# Mutating a minibinder against a type III secretion needle subunit

A lone tryptophan stands amid the mostly helical binding site of the target, an EscF/YscF/HrpA family type III secretion needle major subunit from Acanthopleuribacteraceae. Facing it is an 88-residue minibinder with two helices. All structures and binding outcomes here are computed, not measured.

Target sequence: MPLNFTNVNDNLTSVVNTVEDAMLADLNNFDPQTASSADLISMQVGLQKWTLATNLQTNALKTLGDGLKNTVSNVR

Starting binder: SSKKEIKEFSKELLEEYKEFKKSLKKTAKSMIKVIKKVIKKIARLKKLGVDEEVLDILDKILKQKLKDWKDILELDDDDDDDDDDDDD

Here is the predicted structure of the unmutated complex.
């Protein structure tokens, strides 16, 4: 029965890509000369959401990677 | 037999690890590029005086995340072949 750790990466990456696309759109469209307070908040929230998502992604993937490497190394 | 089943499971685990590494390296390369781009844009906004305190905090966090992704890119890039051969 195969392990689905690649699927975990795919799922995490999909969530990150969604918030990343929104964050990049806000960041790329942000113009300090014309931006409203709502535009500033949206950009900041987008950056923070994306940063949290990448943090969860890296922690989970590093833990899985370390675990798989140890398990594979212990297989006879 | 159960011995055959253990060997087949081990092969599947090794293949899953190999696929996971490929997936991880691809993700790490993509994320490193995006994080570098975002750090650059934050630096530009900070020079324009936009919300310097918040952007300073995010810059520090993102630089740590950049390091984390570089570590993930190297998760199993050391030639385990070399280490495994030496251990054998």
């Amino acid at each position: 029965m195969p392990l689905n750790f690649t699927n975990v990466n795919d799922n995490l990456t999909s969530v990150v890509n969604t918030v990343e696309d929104a964050m990049l759109a806000d960041l790329n469209n942000f113009d300090p000369q014309t931006a409203s307070s709502a535009d500033l908040i949206s950009m900041q929230v987008g950056l923070q959401k994306w940063t949290l998502a990448t943090n969860l992604q890296t922690n989970a993937l590093k833990t899985l990677g370390d675990g798989l490497k140890n398990t594979v190394s212990n297989v006879r | 037999s159960s011995k055959k089943e253990i060997k087949e499971f081990s092969k599947e685990l090794l293949e899953e690890y190999k696929e996971f590494k490929k997936s991880l390296k691809k993700t790490a390369k993509s994320m490193i590029k995006v994080i570098k781009k975002v750090i650059k844009k934050i630096a530009r906004l900070k020079k324009l005086g936009v919300d310097e305190e918040v952007l300073d905090i995010l810059d520090k966090i993102l630089k740590q995340k950049l390091k984390d992704w570089k570590d993930i890119l190297e998760l199993d890039d050391d030639d385990d072949d070399d280490d495994d051969d030496d251990d054998d």

Each trial mutates the best binder so far, called the reference.

## Trial 1: p.Leu13Gln, p.Met31Ile, p.Leu48Met

In the binder's first helix, Leu13 touches target Thr71 and Val72, Met31 meets target Val16, Trp50 and Thr54, and Leu48 grazes target Pro32. Do these mutations help or harm?

They harm predicted binding greatly. No reliable pose emerges, so contacts cannot explain the loss.

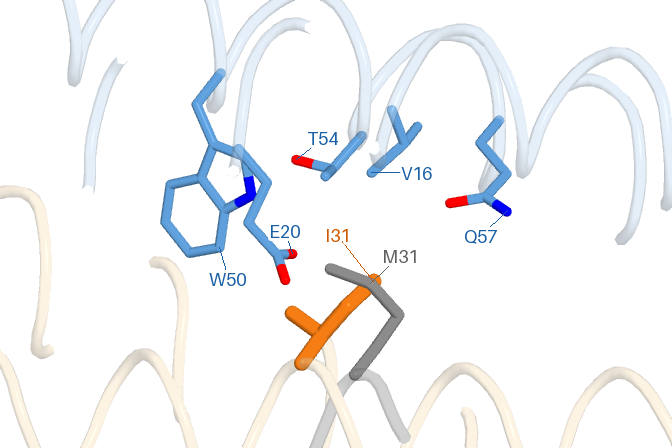
Binder p.Met31Ile (old side chain gray, new orange) appears near target Val16, Trp50 and Thr54 (blue). These views use one predicted model apiece and draw its polar contacts as dashes; the description keeps to bonds found in a majority of the models.

## Trial 2: p.Ser10Ala, p.Asp80Glu

Binder Ser10 rests against target Val75, while Asp80, in the acidic tail, has no lasting partner. Should we worry about binding?

No, it is predicted to stay level, and the reference stands. Alanine keeps the contact, suggesting the hydroxyl is dispensable, and Glu80 remains unengaged.

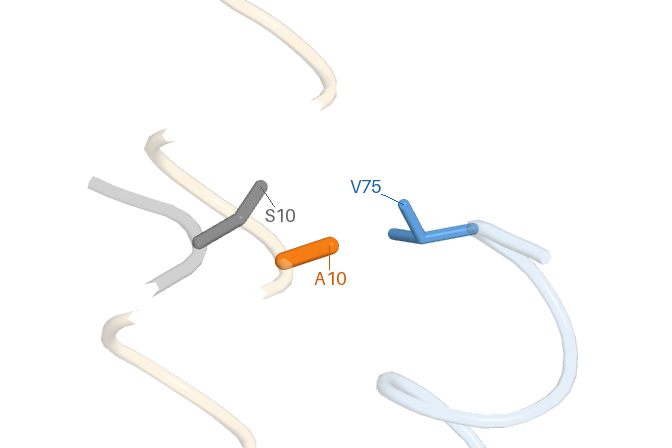
Binder p.Ser10Ala sits beside target Val75.

## Trial 3: p.Leu13Phe, p.Glu16Tyr

Binder Leu13 lies against target Thr71 and Val72. Glu16 touches target Asn4 and Phe5, hydrogen-bonding to the latter's backbone. How does the mutant compare with the reference?

It is predicted to bind worse. Phe13 trades target Val72 for Leu68, and Tyr16 keeps only the Phe5 packing. The missing hydrogen bond may matter, since a carboxylate suits a backbone NH.

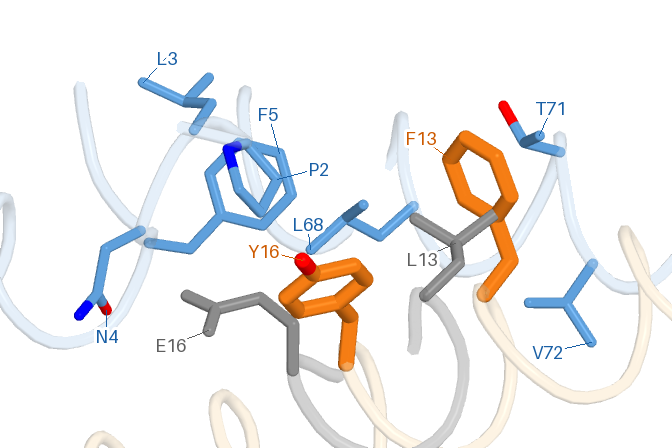
Binder p.Leu13Phe and p.Glu16Tyr appear with target Phe5, Leu68, Thr71 and Val72.

## Trial 4: p.Phe20Leu, p.Leu24Phe, p.Asp51Gly

Binder Phe20 nestles among target Phe5, Leu61, Leu64, Gly65 and Leu68. Leu24 touches target Leu61, and Asp51, between the helices, hydrogen-bonds to target Gln44. What is the verdict?

Unfavorable: predicted binding falls. Leu20 reaches only target Leu64, Phe24 finds no new partner, and Gly51 loses the hydrogen bond. Leucine may underfill this hydrophobic pocket.

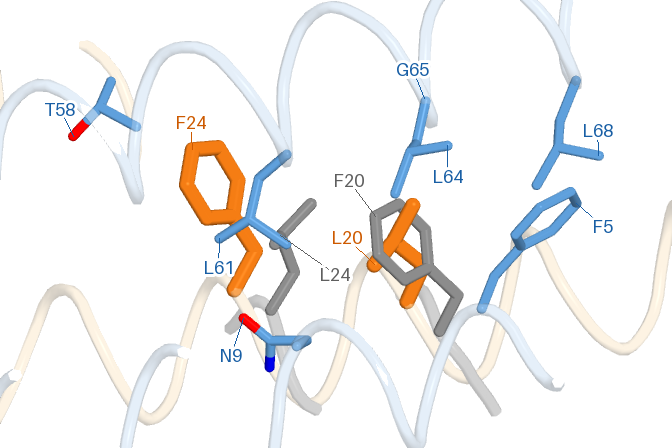
Binder p.Phe20Leu and p.Leu24Phe face target Phe5, Leu61, Leu64 and Leu68.

## Trial 5: p.Glu16Leu, p.Tyr17Phe, p.Leu75Gly

Binder Glu16 bonds to the backbone of target Phe5, Tyr17 covers target Leu68, Lys69 and Val72, and Leu75, in the tail, brushes that lysine. Are these mutations bad news?

Yes, modelled binding weakens. Leucine's side chain cannot hydrogen-bond, Phe17 loses target Val72, and Gly75 makes no lasting contact. Any of these could contribute.

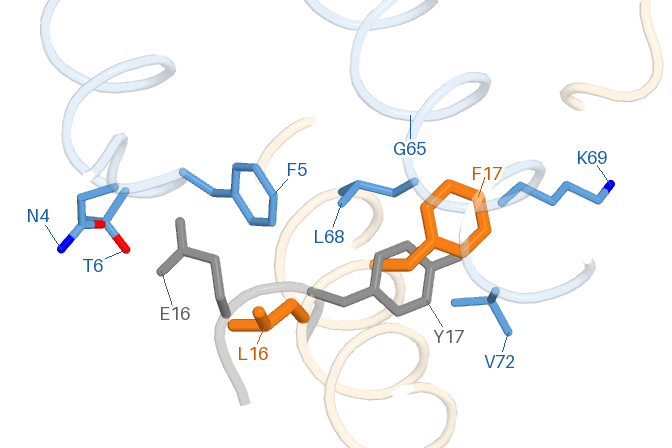
Binder p.Tyr17Phe and p.Glu16Leu appear with target Phe5, Leu68, Lys69 and Val72.

## Trial 6: p.Glu19Pro, p.Phe20Leu, p.Met31Leu, p.Asp51Asn

Binder Glu19 skims target Thr6, Phe20 fills the pocket by target Phe5, Met31 leans on target Trp50, and Asp51 bonds to target Gln44. What happens to binding?

It is predicted to deteriorate sharply, leaving no trustworthy pose. Proline may disrupt the first helix, compounding the loss of the neighboring ring.

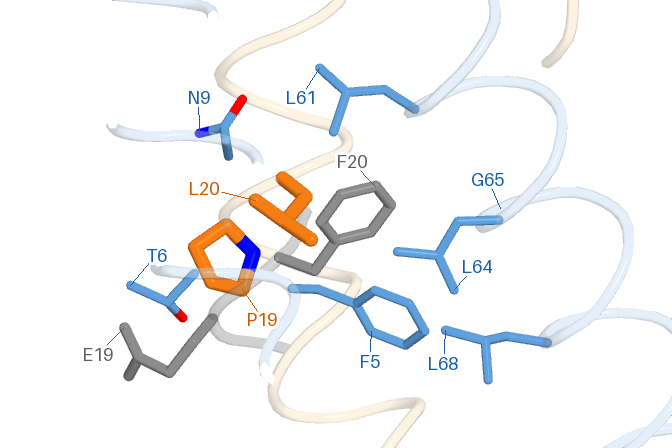
Binder p.Phe20Leu and p.Glu19Pro lie near target Phe5, Thr6 and Leu64.

## Trial 7: p.Glu12Asp, p.Ile35Leu

In the binder's first helix, Glu12 has no steady partner and Ile35 touches target Trp50. Does this pair help or harm?

Neither, by prediction, so it is not kept. Asp12 stays free and Leu35 still meets the tryptophan, which apparently accepts either isomer.

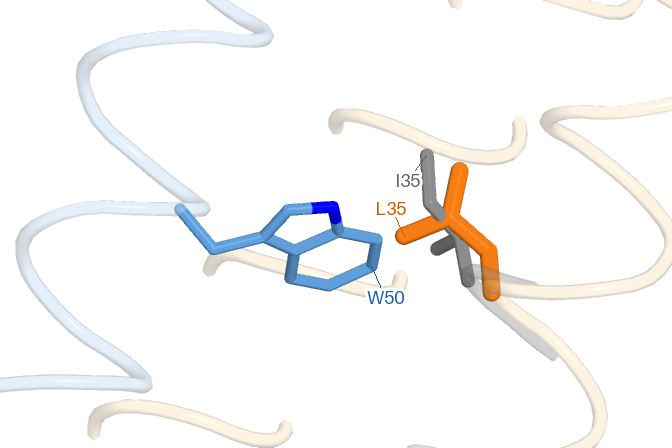
Binder p.Ile35Leu sits beside target Trp50.

## Trial 8: p.Leu13Tyr, p.Thr27Gln

Binder Leu13 contacts target Thr71 and Val72, and Thr27 hydrogen-bonds to target Asn9. Is there cause for concern?

Yes, predicted binding is far worse. Tyr13 touches only target Leu68. Gln27 bonds to target Asn9, Thr13 and Gln57, but binder Glu16 and Ser23 lose backbone hydrogen bonds. Together the larger side chains may displace the helix.

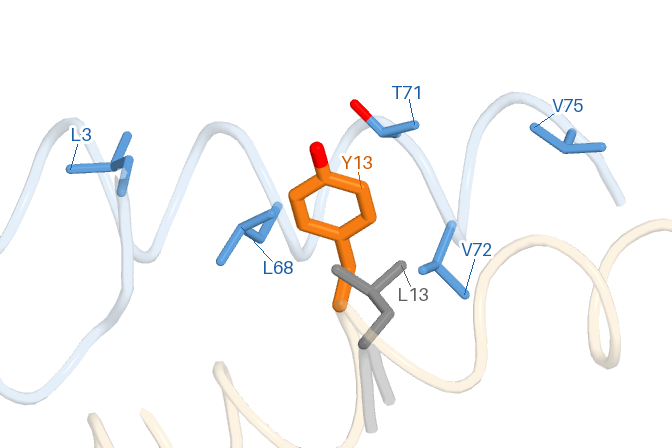
Binder p.Leu13Tyr appears with target Leu68, Thr71 and Val72.

## Trial 9: p.Glu16Arg, p.Phe20Glu, p.Met31Thr

Binder Glu16 and Phe20 both engage target Phe5, while Met31 reaches target Val16, Trp50 and Thr54. How does this mutant compare?

It is predicted to bind far worse, with no dependable pose. Placing a charge in the hydrophobic pocket is a plausible cause, though untested alone.

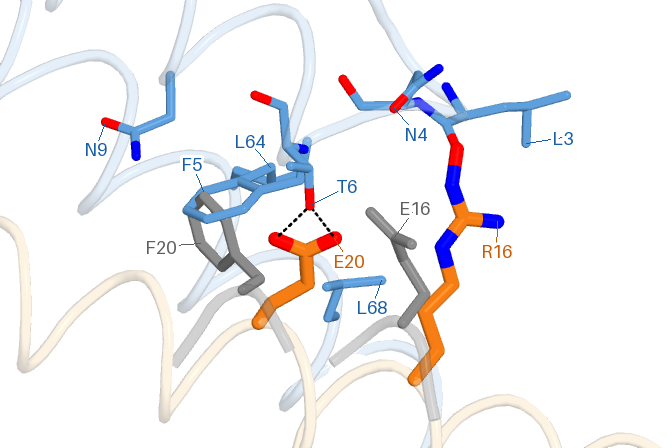
Binder p.Phe20Glu and p.Glu16Arg lie near target Phe5, Leu64 and Leu68.

## Trial 10: p.Tyr17Ile, p.Val38Met, p.Leu62Val

Binder Tyr17 covers target Leu68, Lys69 and Val72. Val38 meets target Met23, Leu27 and Trp50, and Leu62, in the second helix, meets target Trp50 and Thr51. What verdict do these mutations earn?

Unfavorable: computed binding drops. Met38 adds target Leu24, but Ile17 loses target Lys69 and Val62 loses target Thr51. Binder Met31 and Val34 also leave the tryptophan, suggesting disturbed packing around it.

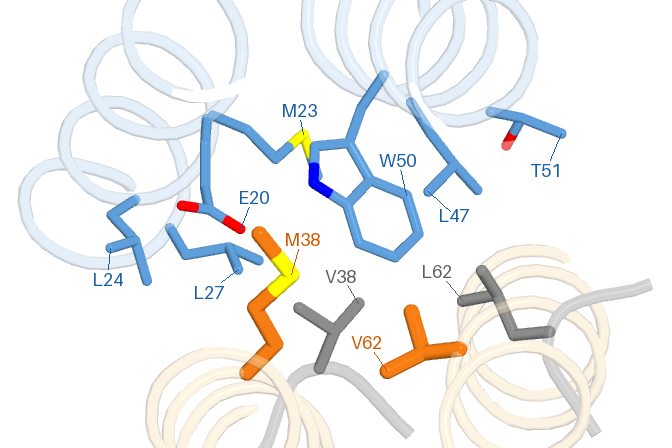
Binder p.Val38Met and p.Leu62Val appear with target Met23, Leu27, Trp50 and Thr51.

## Trial 11: p.Phe20Lys, p.Met31His

Binder Phe20 occupies the hydrophobic pocket, and Met31 spans target Val16, Trp50 and Thr54. Is this pair bad news?

Yes, predicted binding falls steeply. Lys20 retains only target Phe5. His31 touches target Thr54 and bonds to Gln57, while binder Glu16 and Ser23 lose hydrogen bonds. The pocket's leucines probably suit a charged amine poorly.

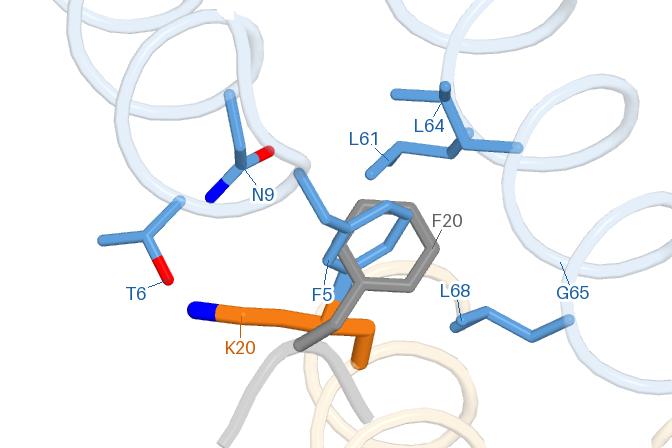
Binder p.Phe20Lys faces target Phe5, Leu61, Leu64 and Leu68.

## Trial 12: p.Ile61Met, p.Lys65Gln, p.Leu75Phe

In the binder's second helix, Ile61 touches target Thr51 and Lys65 hydrogen-bonds to target Asn55. Beyond them, Leu75 grazes target Lys69. What becomes of binding?

It is predicted to improve, making this the reference. Met61 and Gln65 keep their predecessors' partners, while Phe75 settles onto target Gly65 and Asp66. Glycine leaves room for a ring, but the credit cannot be divided.

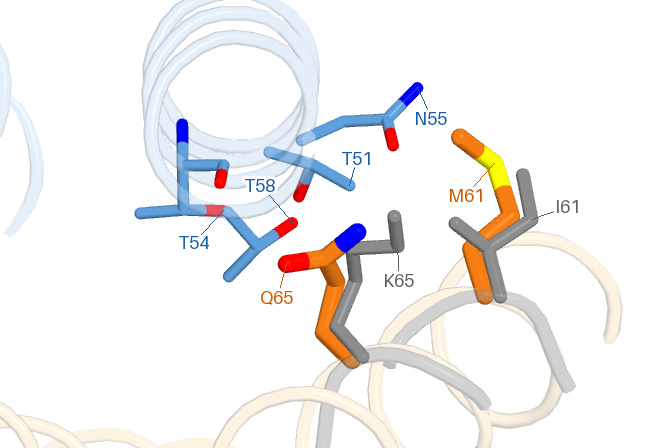
Binder p.Lys65Gln and p.Ile61Met appear with target Thr51 and Asn55.

## Trial 13: p.Met31Gln, p.Val34Leu, p.Leu45Tyr, p.Asp68Asn

Binder Met31 now touches target Trp50 and Thr54, Val34 meets target Glu20 and Trp50, and Leu45 meets target Phe30, Pro32 and Met43. Asp68 touches target Thr58 and forms a salt bridge with Lys62. Help or harm?

They help predicted binding, and all are carried forward. Gln31 hydrogen-bonds to target Glu20, and Asn68 swaps the salt bridge for a hydrogen bond to target Asn55. Leu34 and Tyr45 keep the same partners. Well-placed amides and fuller packing may both contribute.

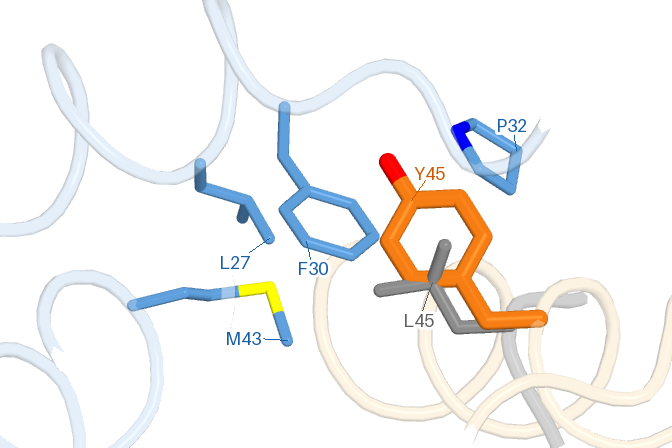
Binder p.Leu45Tyr faces target Phe30, Pro32 and Met43.

## Trial 14: p.Leu24Ile, p.Ile35Thr

Binder Leu24 rests on target Leu61, and Ile35 on target Trp50. Should we worry about replacing them?

No, predicted binding strengthens, and this becomes the reference. Ile24 adds target Asn9, whereas Thr35 only brushes the tryptophan. Isoleucine's branching may fit better, though the contacts explain the gain only partly.

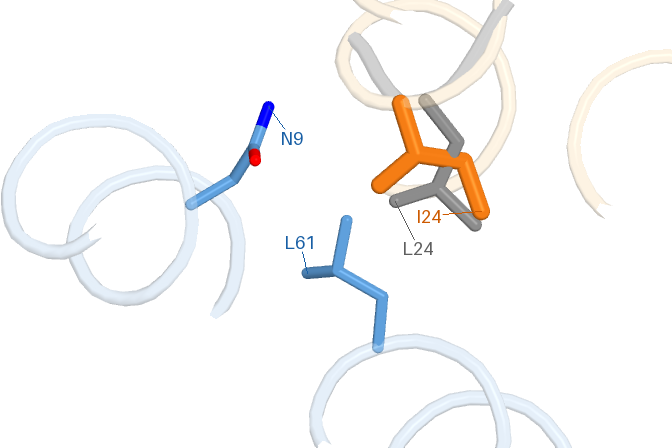
Binder p.Leu24Ile appears with target Asn9 and Leu61.

## Trial 15: p.Phe20Asp, p.Ile24Phe, p.Leu34Val, p.Thr35Phe

Binder Phe20 fills its pocket, and Ile24 touches target Asn9 and Leu61. Leu34 meets target Glu20 and Trp50, which Thr35 skims. How does the mutant compare?

It is predicted to bind worse. Asp20 retains only target Phe5, and Val34 loses target Glu20. Phe24 reaches target Phe5 and Leu61, and Phe35 reaches target Trp50 and Thr54. These rings seemingly cannot offset a vacated pocket and lost hydrogen bonds to target Asn9.

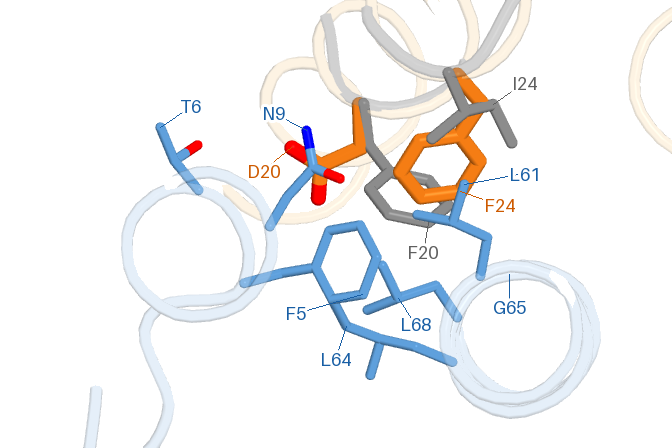
Binder p.Phe20Asp and p.Ile24Phe lie near target Phe5, Asn9 and Leu61.

## Trial 16: p.Leu55Met, p.Phe75Ile

Binder Leu55, in the second helix, grazes target Met43, and Phe75 covers target Lys62, Gly65 and Asp66. What is the verdict?

Neutral: predicted binding is flat, and the reference stays. Met55 skims target Leu40 and Met43, while Ile75 has no steady contact. The ring therefore seems dispensable here.

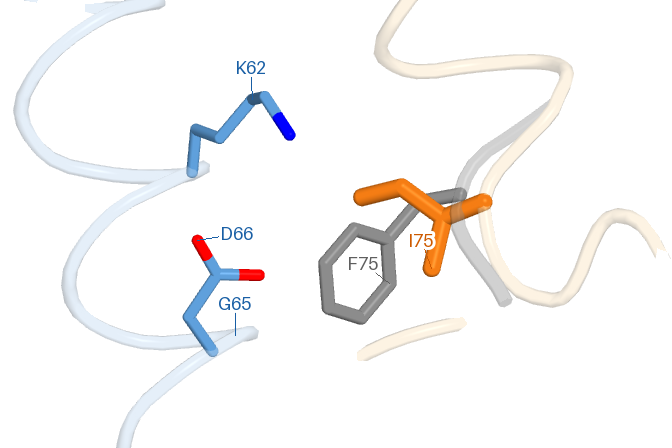
Binder p.Phe75Ile appears with target Lys62, Gly65 and Asp66.

## Trial 17: p.Glu12Lys, p.Leu13Tyr, p.Gln65Glu

Binder Glu12 is unengaged, and Leu13 touches target Thr71 and Val72. Gln65 meets target Trp50 and Thr51 and hydrogen-bonds to Thr54. Are these mutations bad news?

Neither bad nor good: modelled binding is comparable, and they are not kept. Lys12 stays free, and Glu65 loses target Thr51 but preserves the bond. Tyr13 keeps leucine's partners and adds target Phe5 and Leu68, so the loss in trial 8 probably depends on Gln27 or the surrounding sequence.

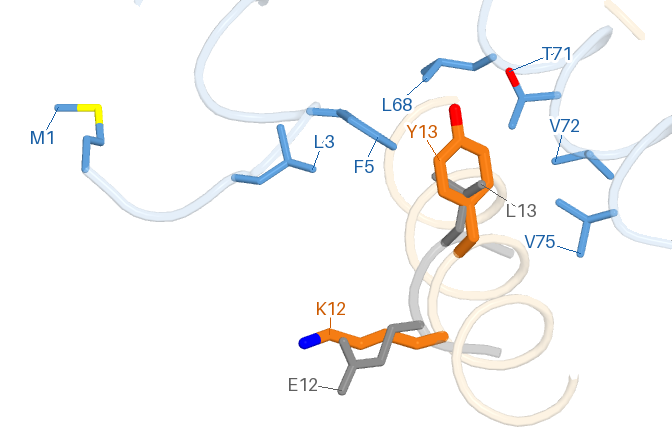
Binder p.Leu13Tyr appears with target Phe5, Leu68, Thr71 and Val72.

## The final design

The best design, from trial 14, carries the mutations of trials 12, 13 and 14. It has a confidently modelled interface and is predicted to bind far better than the start.

Final binder: SSKKEIKEFSKELLEEYKEFKKSIKKTAKSQIKLTKKVIKKIARYKKLGVDEEVLDILDKMLKQQLKNWKDILEFDDDDDDDDDDDDD

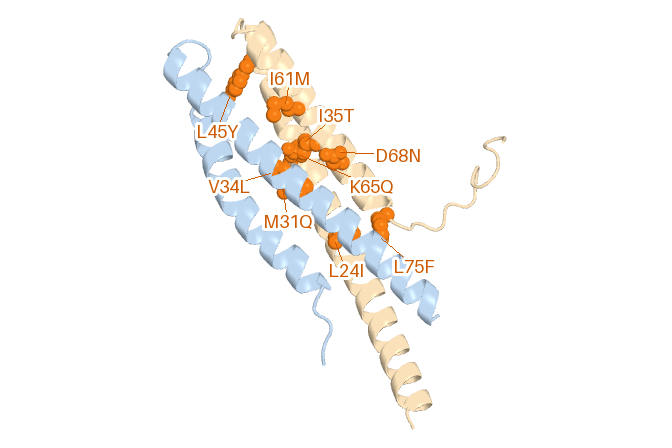
The final complex shows the target in pale blue and the binder in pale orange, with changed side chains as orange spheres.

## What this target wants

Since mutations come in groups, each preference is an inference. The predictions most consistently favor binder Phe20 in the pocket of target Phe5, Leu61, Leu64, Gly65 and Leu68. Nearby they favor Glu16 for its backbone hydrogen bond, Tyr17 for broad packing, and Ile24. Small polar side chains at binder positions 23 and 27 suit target Asn9.

Around target Trp50, the predictions favor aliphatic side chains at binder positions 34, 38 and 62, with Gln31 reaching target Glu20. Binder Tyr45 covers target Phe30, Pro32 and Met43. Along the second helix, Met61 and Trp69 supply packing, while the amides of Gln65 and Asn68 bond to target Thr54 and Asn55. Binder positions 10, 12, 35, 55 and 80 tolerate some variation.

The predictions argue against smaller or charged residues at binder position 20, replacing Glu16 or Tyr17, phenylalanine at 24, proline within the first helix, and new contacts that cost established hydrogen bonds.